# Nanobody mutations against a Streptomyces recombinase family protein

The target was a recombinase family protein from Streptomyces.

Target sequence: MRQSTARRTQSWMDRERADHARLYPHEVRIEVDPYGPLGAARRENLDRVVAQVRARGRNPRVCLYAPSFDGQVPRASLESAANYAERQSWQVGPQQFYTDPSGATAPQDRPGWSLVRQQVRAGFADGVVVITADVVSRQAAQYREELDWFEEHHGFIALVVSEPVTGLA

Starting nanobody, numbered sequentially along the chain: EVQLVESGGGLVQPGRSLTLSCAASGFSVGIFIMGWYRQAPGKQRELVAAIDGDDTTYADSVKGRFTISRDNAKNSIYLQMNSLRPEDTALYYCARKRSNNPGGGPDVWGQGTQVTVSS

Co-folded model of the target and the binder:
């Protein structure tokens, strides 16, 4: 078991993994990194948008999004997303929460997600809060497409629980 | 910034009606448990009515006379108070409560609106 300190002596295996991660970021991250560097890209864009909004003298406004089960409003997930936004001093507007039935539908085919994108494109929201990256898509390519879309439209995606990162515990 | 602002209190005669309003900002009232509480002079704050999704709960002392409702479009909740009695005199508070902690108390309170029932 490794120590909790940040200055651990690196074994040859840890060095081998570090070198492979530098050259083949997705291939070296065995088992738990389906999103690769997309988490870093998402966070960079989030920080950028938040800084821009605050430079204009206001706090970010966000939508909330969560999958529904059995046709019921997913209040626990939406409450968790709202609490996350509150901890960031972000505002959630009246009725700015959206849902879709849980399932394998691509983000672009979801009516609720389309409403989220509409709010961002129109400038009524600076971003969306979801619990995990899986809520957006389990497929890295689709997740990348949504991150690119949000960046293009000056909006962010925030996660209550960040993407998995190999080697951090 | 999460905020609750009550309005609609005042002086009314016994037997009359009054509607209290609570406007929320910074969150959606449809996501959380929302409630009305009251505190009479020298007494502890007590639950009057709560709304949790489609479910409503009332204190025994107000059942049949008071009605809580929610308007998601206005992000507001209301307390319709009918057949008011002098013992309804109190400072009335709007409050938010987390749905995942039903045994815990509210986490957000308004400043209150005074209701006084007297001849």
């Amino acid at each position: 078991m490794r120590q909790s300190t940040a200055r651990r002596t690196q074994s040859w295996m840890d060095r081998e993994r570090a070198d492979h991660a530098r050259l083949y970021p997705h291939e070296v991250r065995i088992e738990v990194d389906p999103y690769g560097p997309l988490g870093a890209a998402r966070r960079e864009n989030l920080d950028r948008v938040v800084a821009q909004v605050r430079a204009r003298g206001r706090n970010p406004r966000v939508c909330l999004y969560a999958p529904s089960f059995d046709g019921q409003v997913p209040r626990a997930s939406l409450e968790s997303a709202a609490n996350y936004a509150e901890r960031q001093s972000w505002q959630v507007g009246p009725q700015q929460f959206y849902t879709d039935p849980s399932g394998a539908t691509a983000p672009q085919d979801r009516p609720g997600w389309s409403l989220v994108r509409q709010q961002v494109r129109a400038g009524f929201a600076d971003g969306v809060v979801v619990i995990t990256a899986d809520v957006v898509s389990r497929q890295a390519a689709q997740y990348r497409e949504e991150l690119d879309w949000f960046e293009e439209h000056h909006g962010f995606i925030a996660l209550v629980v960040s993407e998995p990162v190999t080697g951090l515990a | 910034e999460v905020q609750l602002v009550e309005s609609g209190g005042g002086l009314v005669q016994p037997g009359r009606s009054l509607t209290l309003s609570c406007a929320a900002s910074g969150f959606s009232v449809g996501i959380f448990i929302m409630g009305w509480y009251r505190q009479a002079p020298g007494k502890q704050r007590e639950l009057v009515a709560a709304i949790d999704g489609d479910d409503t709960t009332y204190a025994d002392s107000v059942k049949g006379r008071f009605t809580i409702s929610r308007d998601n479009a206005k992000n507001s909740i209301y307390l319709q108070m009918n057949s008011l009695r002098p013992e309804d005199t109190a400072l009335y508070y709007c409050a938010r409560k987390r749905s995942n902690n039903p045994g815990g108390g509210p986490d957000v309170w308004g400043q209150g609106t005074q209701v006084t029932v007297s001849s």

All structures and binding outcomes here are computational predictions, and none came from an assay.

## 1. Ser99Ile

Ser99Ile versus the starting design: a large predicted binding advantage to the mutant. In CDR3, Ser99 had hydrogen-bonded to target Glu79 through both side chain and backbone. Isoleucine kept the backbone bond and packed against target Arg75, which also gained hydrogen bonds to the backbone of CDR1 residues Gly30, Ile31 and Phe32. The branched hydrocarbon may have held the arginine where CDR1 could reach it. The mutation was carried forward.

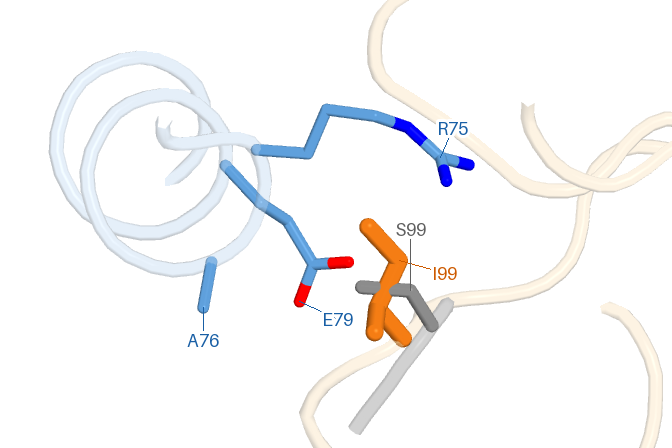
Ser99Ile, with the old side chain in gray, the new one in orange, and target Arg75, Ala76 and Glu79 in blue. Only one of the repeated predictions is pictured each time, with dashes for its possible hydrogen bonds; only those that persist from model to model count as bonds in the text.

## 2. Arg98Tyr

Engineered into the best design so far, Arg98Tyr loosened predicted binding. Like arginine, tyrosine at this CDR3 position lay against target Glu79, and it added packing and a hydrogen bond with target Asn83. However, binder Asp107 now sat near target Glu86. Repulsion between those carboxylates may have outweighed the new contacts, and Arg98 stayed.

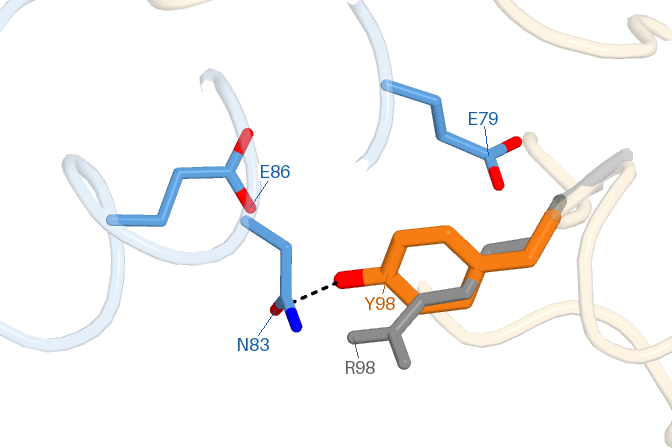
Arg98Tyr with target Glu79, Asn83 and Glu86.

## 3. Asn100Ser

Asn100Ser seemed to leave predicted affinity where it was. In CDR3, Asn100 had hydrogen-bonded to target Glu79, Ser80 and the backbone of Ala76, whereas serine made only a bond to Glu79. The larger network apparently added little, perhaps because exposed polar groups bond about as well with water. Asn100 was retained.

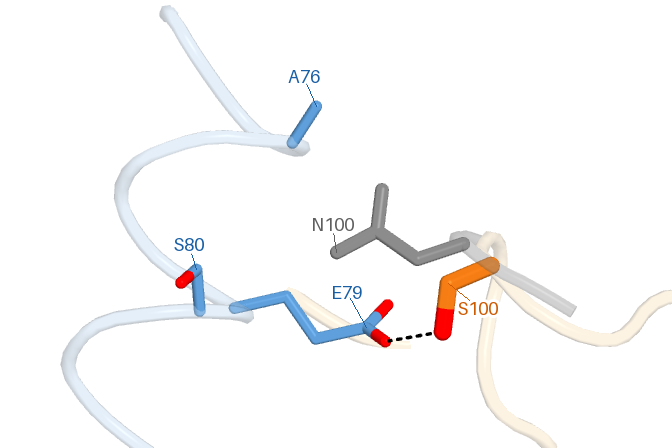
Asn100Ser with target Ala76, Glu79 and Ser80.

## 4. Ile31His

Against the best design so far, Ile31His lost heavily on predicted binding. Ile31 in CDR1 had nestled against target Leu78, Glu79 and Phe97. The mutant could not be placed reliably on the target, so its contacts were unknown, but a polar imidazole probably suited this largely hydrophobic patch poorly.

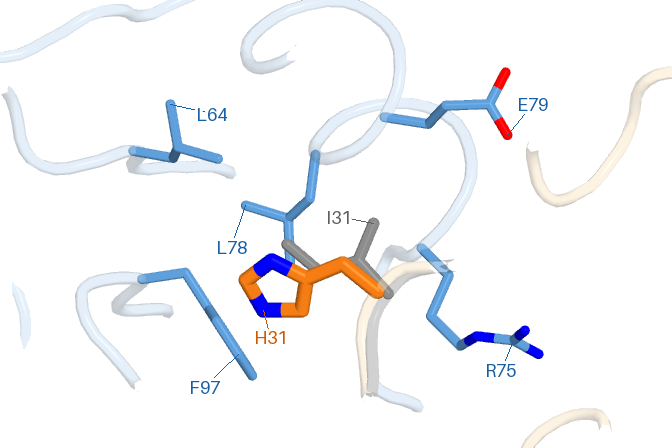
Ile31His laid onto the earlier design's pose, with target Leu64, Arg75, Leu78, Glu79 and Phe97.

## 5. Asn100Asp

The Asn100Asp mutant was predicted to bind far more weakly than the best design so far. It kept the backbone bond to target Glu79 but lost asparagine's other hydrogen bonds and put a negative charge beside that glutamate. Binder Phe32 also lost its backbone bond to target Arg75. Since serine had shed much of the same network harmlessly, charge repulsion was the likelier cause.

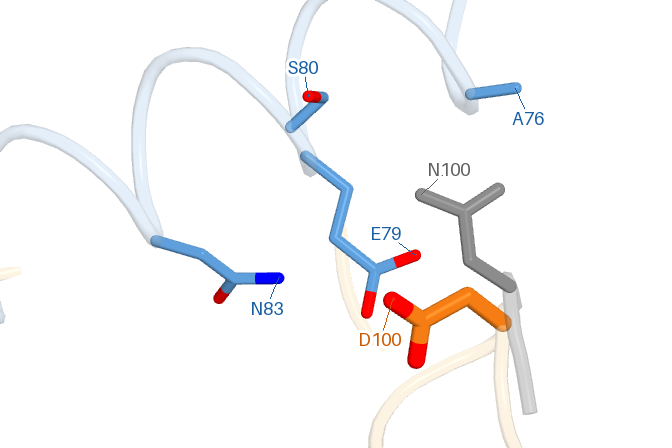
Asn100Asp with target Ala76, Glu79, Ser80 and Asn83.

## 6. Phe27Asn

With Phe27Asn, the predicted advantage went to the best design so far. Phe27 in CDR1 had only grazed target Glu86 and Val92, and asparagine brushed Val92 alone. Next door, binder Ser28 lost its hydrogen bond to the backbone of target Gln95. With so little direct contact, the aromatic ring may have mattered mainly for the loop's shape.

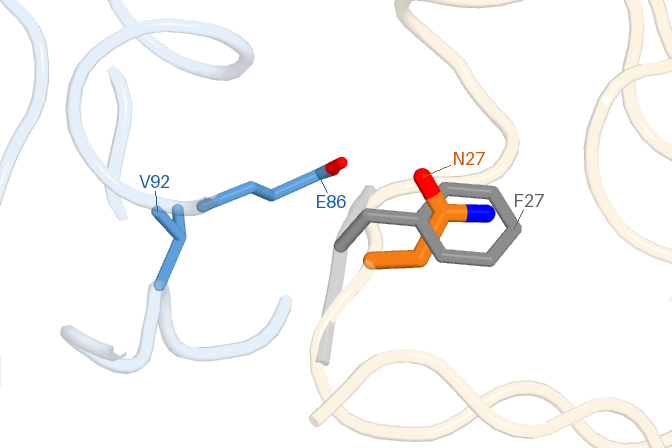
Phe27Asn with target Glu86 and Val92.

## 7. Arg98Gln

Introducing Arg98Gln tightened predicted binding. Glutamine kept the packing against target Glu79 and added a hydrogen bond to target Asn83. Binder Ile99 took over from Asn100 in packing against Glu79, and the hydrogen bond from binder Ser28 moved from the backbone of target Gln95 to that of Pro94.

Tyrosine had also reached Asn83, so that bond alone could not explain the gain. The slimmer amide may have supplied it without pushing like charges together. Arg98Gln joined Ser99Ile in the best design so far.

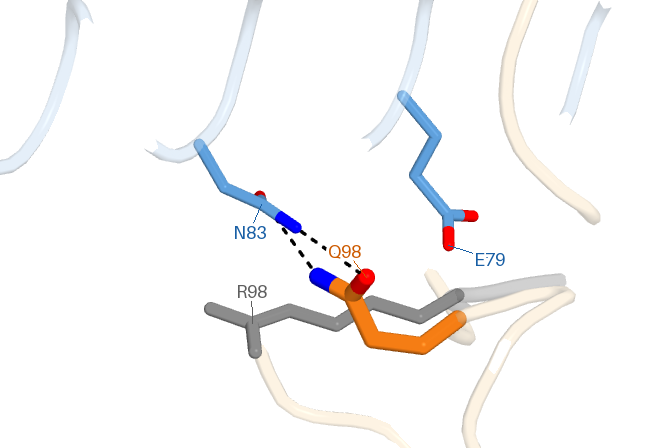
Arg98Gln with target Glu79 and Asn83.

## 8. Gly30Arg

Gly30Arg left predicted affinity much lower. Gly30 in CDR1 had bonded to target Arg75 through its backbone, and no dependable binding arrangement emerged for the mutant. A long, positive side chain may have been unwelcome near target Arg75 and Phe97, though there were no contacts to confirm this.

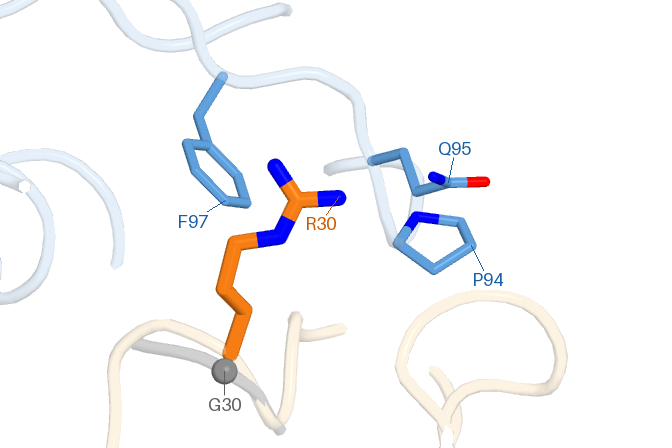
Gly30Arg laid onto the earlier design's pose, with target Pro94, Gln95 and Phe97.

## 9. Ser28Tyr

Against the best design so far, Ser28Tyr lost by a wide margin on modelled binding. Ser28 in CDR1 had rested against target Pro94 and Phe97 and hydrogen-bonded to the Pro94 backbone. Tyrosine instead lay against target Gln95 and Phe97, while binder Ile31 lost contact with Phe97. The bulky ring probably crowded out its neighbour's packing.

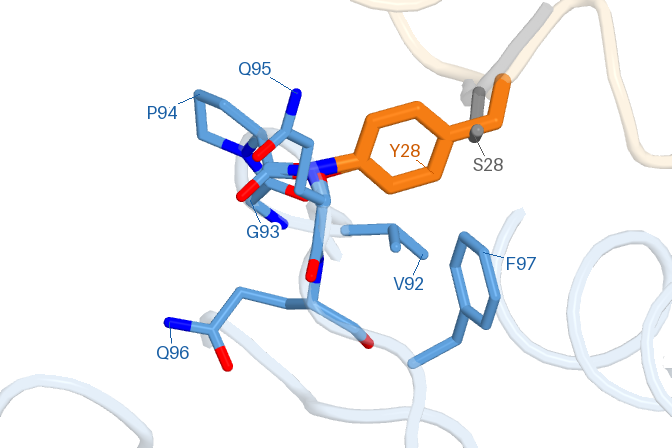
Ser28Tyr with the target stretch from Val92 to Phe97.

## 10. Gly26Ala

The Gly26Ala mutant was expected to bind about as strongly as the best design so far. At this CDR1 position, both residues merely skimmed target Glu86 and Val92. Binder Ser28 lost its hydrogen bond to the backbone of target Pro94, suggesting that this bond was dispensable. Gly26 stayed.

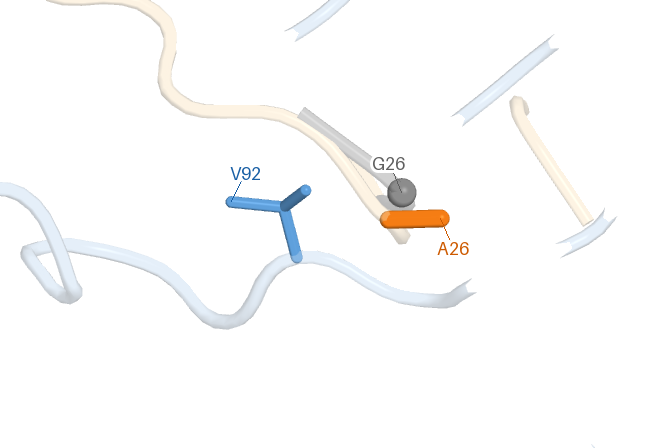
Gly26Ala with target Val92.

## 11. Phe32Leu

Phe32Leu versus the best design so far: a large predicted advantage to the existing design. Phe32 in CDR1 had packed against Glu79 and Ala82 on the target helix, with its backbone bonded to target Arg75. The mutant gave no trustworthy pose. Leucine is also hydrophobic, so the ring's size and flat shape probably mattered.

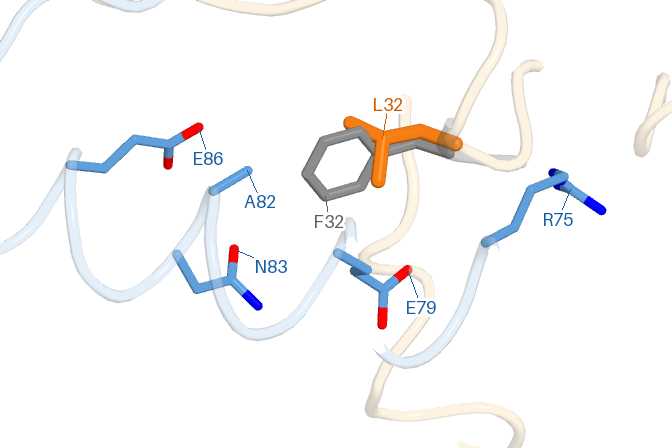
Phe32Leu laid onto the earlier design's pose, with target Arg75, Glu79, Ala82, Asn83 and Glu86.

## 12. Arg96Asn

Built into the best design so far, Arg96Asn sharply loosened predicted binding. Arg96 in CDR3 had formed a salt bridge with target Glu86. The mutant's placement was uncertain, but short, neutral asparagine could not have replaced that charge pair, whose loss was a plausible cause.

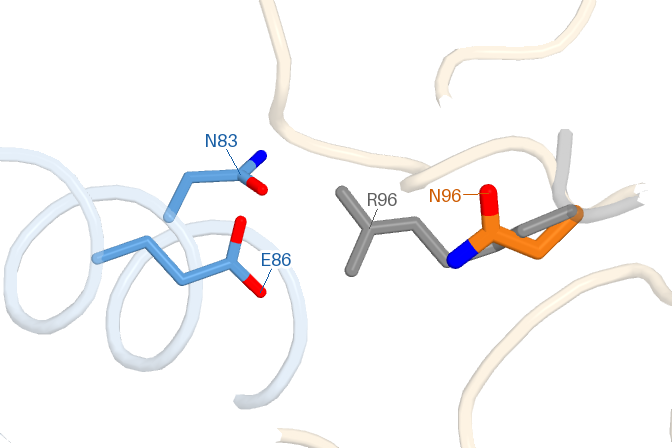
Arg96Asn laid onto the earlier design's pose, with target Asn83 and Glu86.

## 13. Gly30Leu

Gly30Leu left computed affinity higher. Leucine preserved the backbone bond to target Arg75 and added packing against target Phe97, although binder Ser28 lost its bond to the target Pro94 backbone. The position therefore had room for a side chain, suggesting that arginine's problem had been charge or length. Gly30Leu was carried forward with Arg98Gln+Ser99Ile.

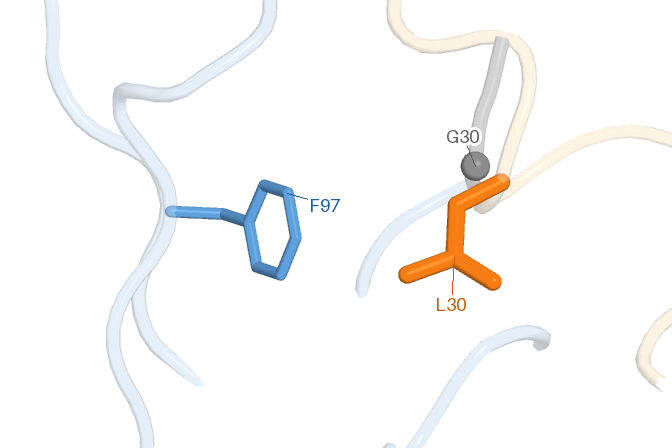
Gly30Leu with target Phe97.

## 14. Asn100Arg

Against the best design so far, Asn100Arg roughly tied on predicted binding. Arginine kept the hydrogen bonds to target Ala76 and Ser80 and packed against Ala76, but bonded to target Glu79 only through its own backbone. Framework Ala73 in the binder gained a backbone bond to target Gln95. These exchanges brought no clear benefit, so Asn100 stayed.

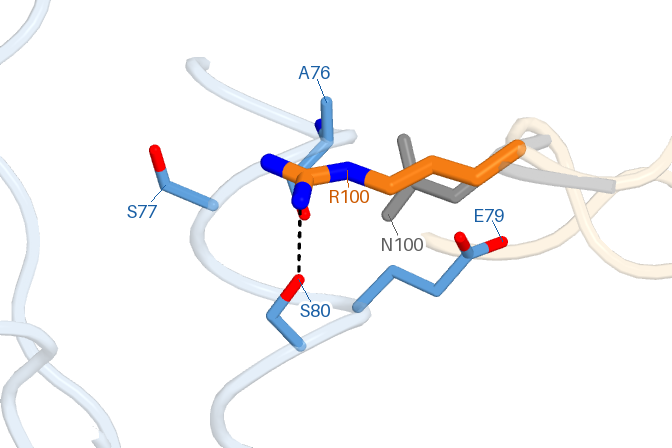
Asn100Arg with target Ala76, Ser77, Glu79 and Ser80.

## 15. Asp52Tyr

The Asp52Tyr mutant was predicted to bind much more weakly than the best design so far. Asp52 in CDR2 had made a salt bridge with target Arg75, and the mutant yielded no reliable complex. Losing the countercharge, adding a bulky ring, or both may have disrupted the site around that arginine.

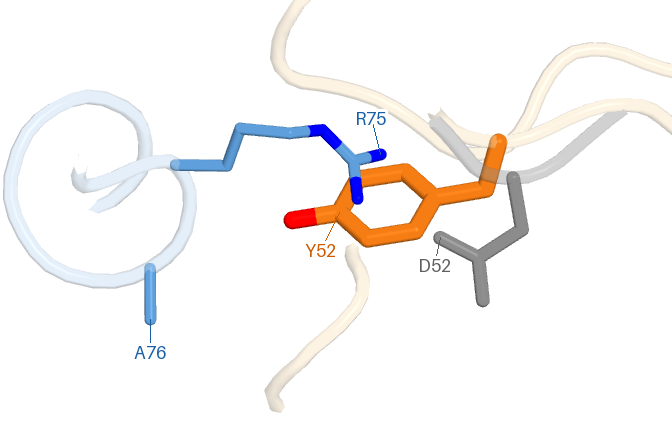
Asp52Tyr laid onto the earlier design's pose, with target Arg75 and Ala76.

## 16. Ser28Met

With Ser28Met, the predicted advantage lay with the best design so far. Serine had packed against target Pro94 and Phe97, whereas methionine touched Gln95 and Phe97. Binder Ile31 lost both its Phe97 contact and its backbone bond to target Arg75. As with tyrosine, a larger side chain here seemed to disturb Ile31.

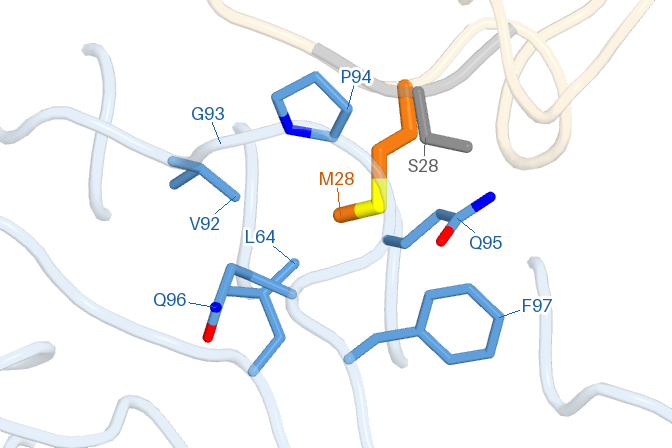
Ser28Met with target Leu64 and the target stretch from Val92 to Phe97.

## The best design and what the target wanted

The best design overall was Gly30Leu+Arg98Gln+Ser99Ile, which was predicted to bind far better than the starting nanobody.

Final sequence: EVQLVESGGGLVQPGRSLTLSCAASGFSVLIFIMGWYRQAPGKQRELVAAIDGDDTTYADSVKGRFTISRDNAKNSIYLQMNSLRPEDTALYYCARKQINNPGGGPDVWGQGTQVTVSS

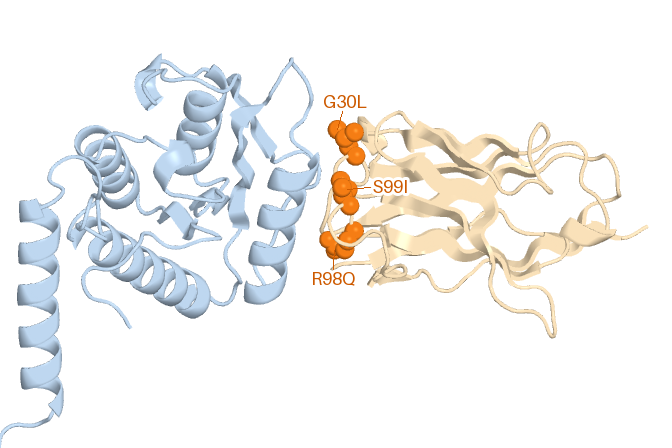
The final complex, with the target in pale blue, the binder in pale orange, and the side chains that differ from the start as orange spheres.

The predictions favored a binder that gripped the target's helical stretch from Arg75 to Glu86 with an opposite charge at each end: binder Asp52 for Arg75 and binder Arg96 for Glu86. Between them, they favored an aromatic ring at binder position 32, a branched hydrophobic side chain at 99, and a slim, neutral amide at 98 reaching target Asn83. In CDR1, aliphatic side chains at 30 and 31 covered target Phe97, while the backbone from 30 to 32 held target Arg75. A small residue at binder position 28 and phenylalanine at 27 appeared to support this arrangement.

The binder tolerated alanine at 26 and serine or arginine at 100. The predictions argued against a negative charge at 100 beside target Glu79, bulk at 28, tyrosine at 98, polar or charged side chains at 30 and 31, and giving up the Phe32 ring or either salt bridge.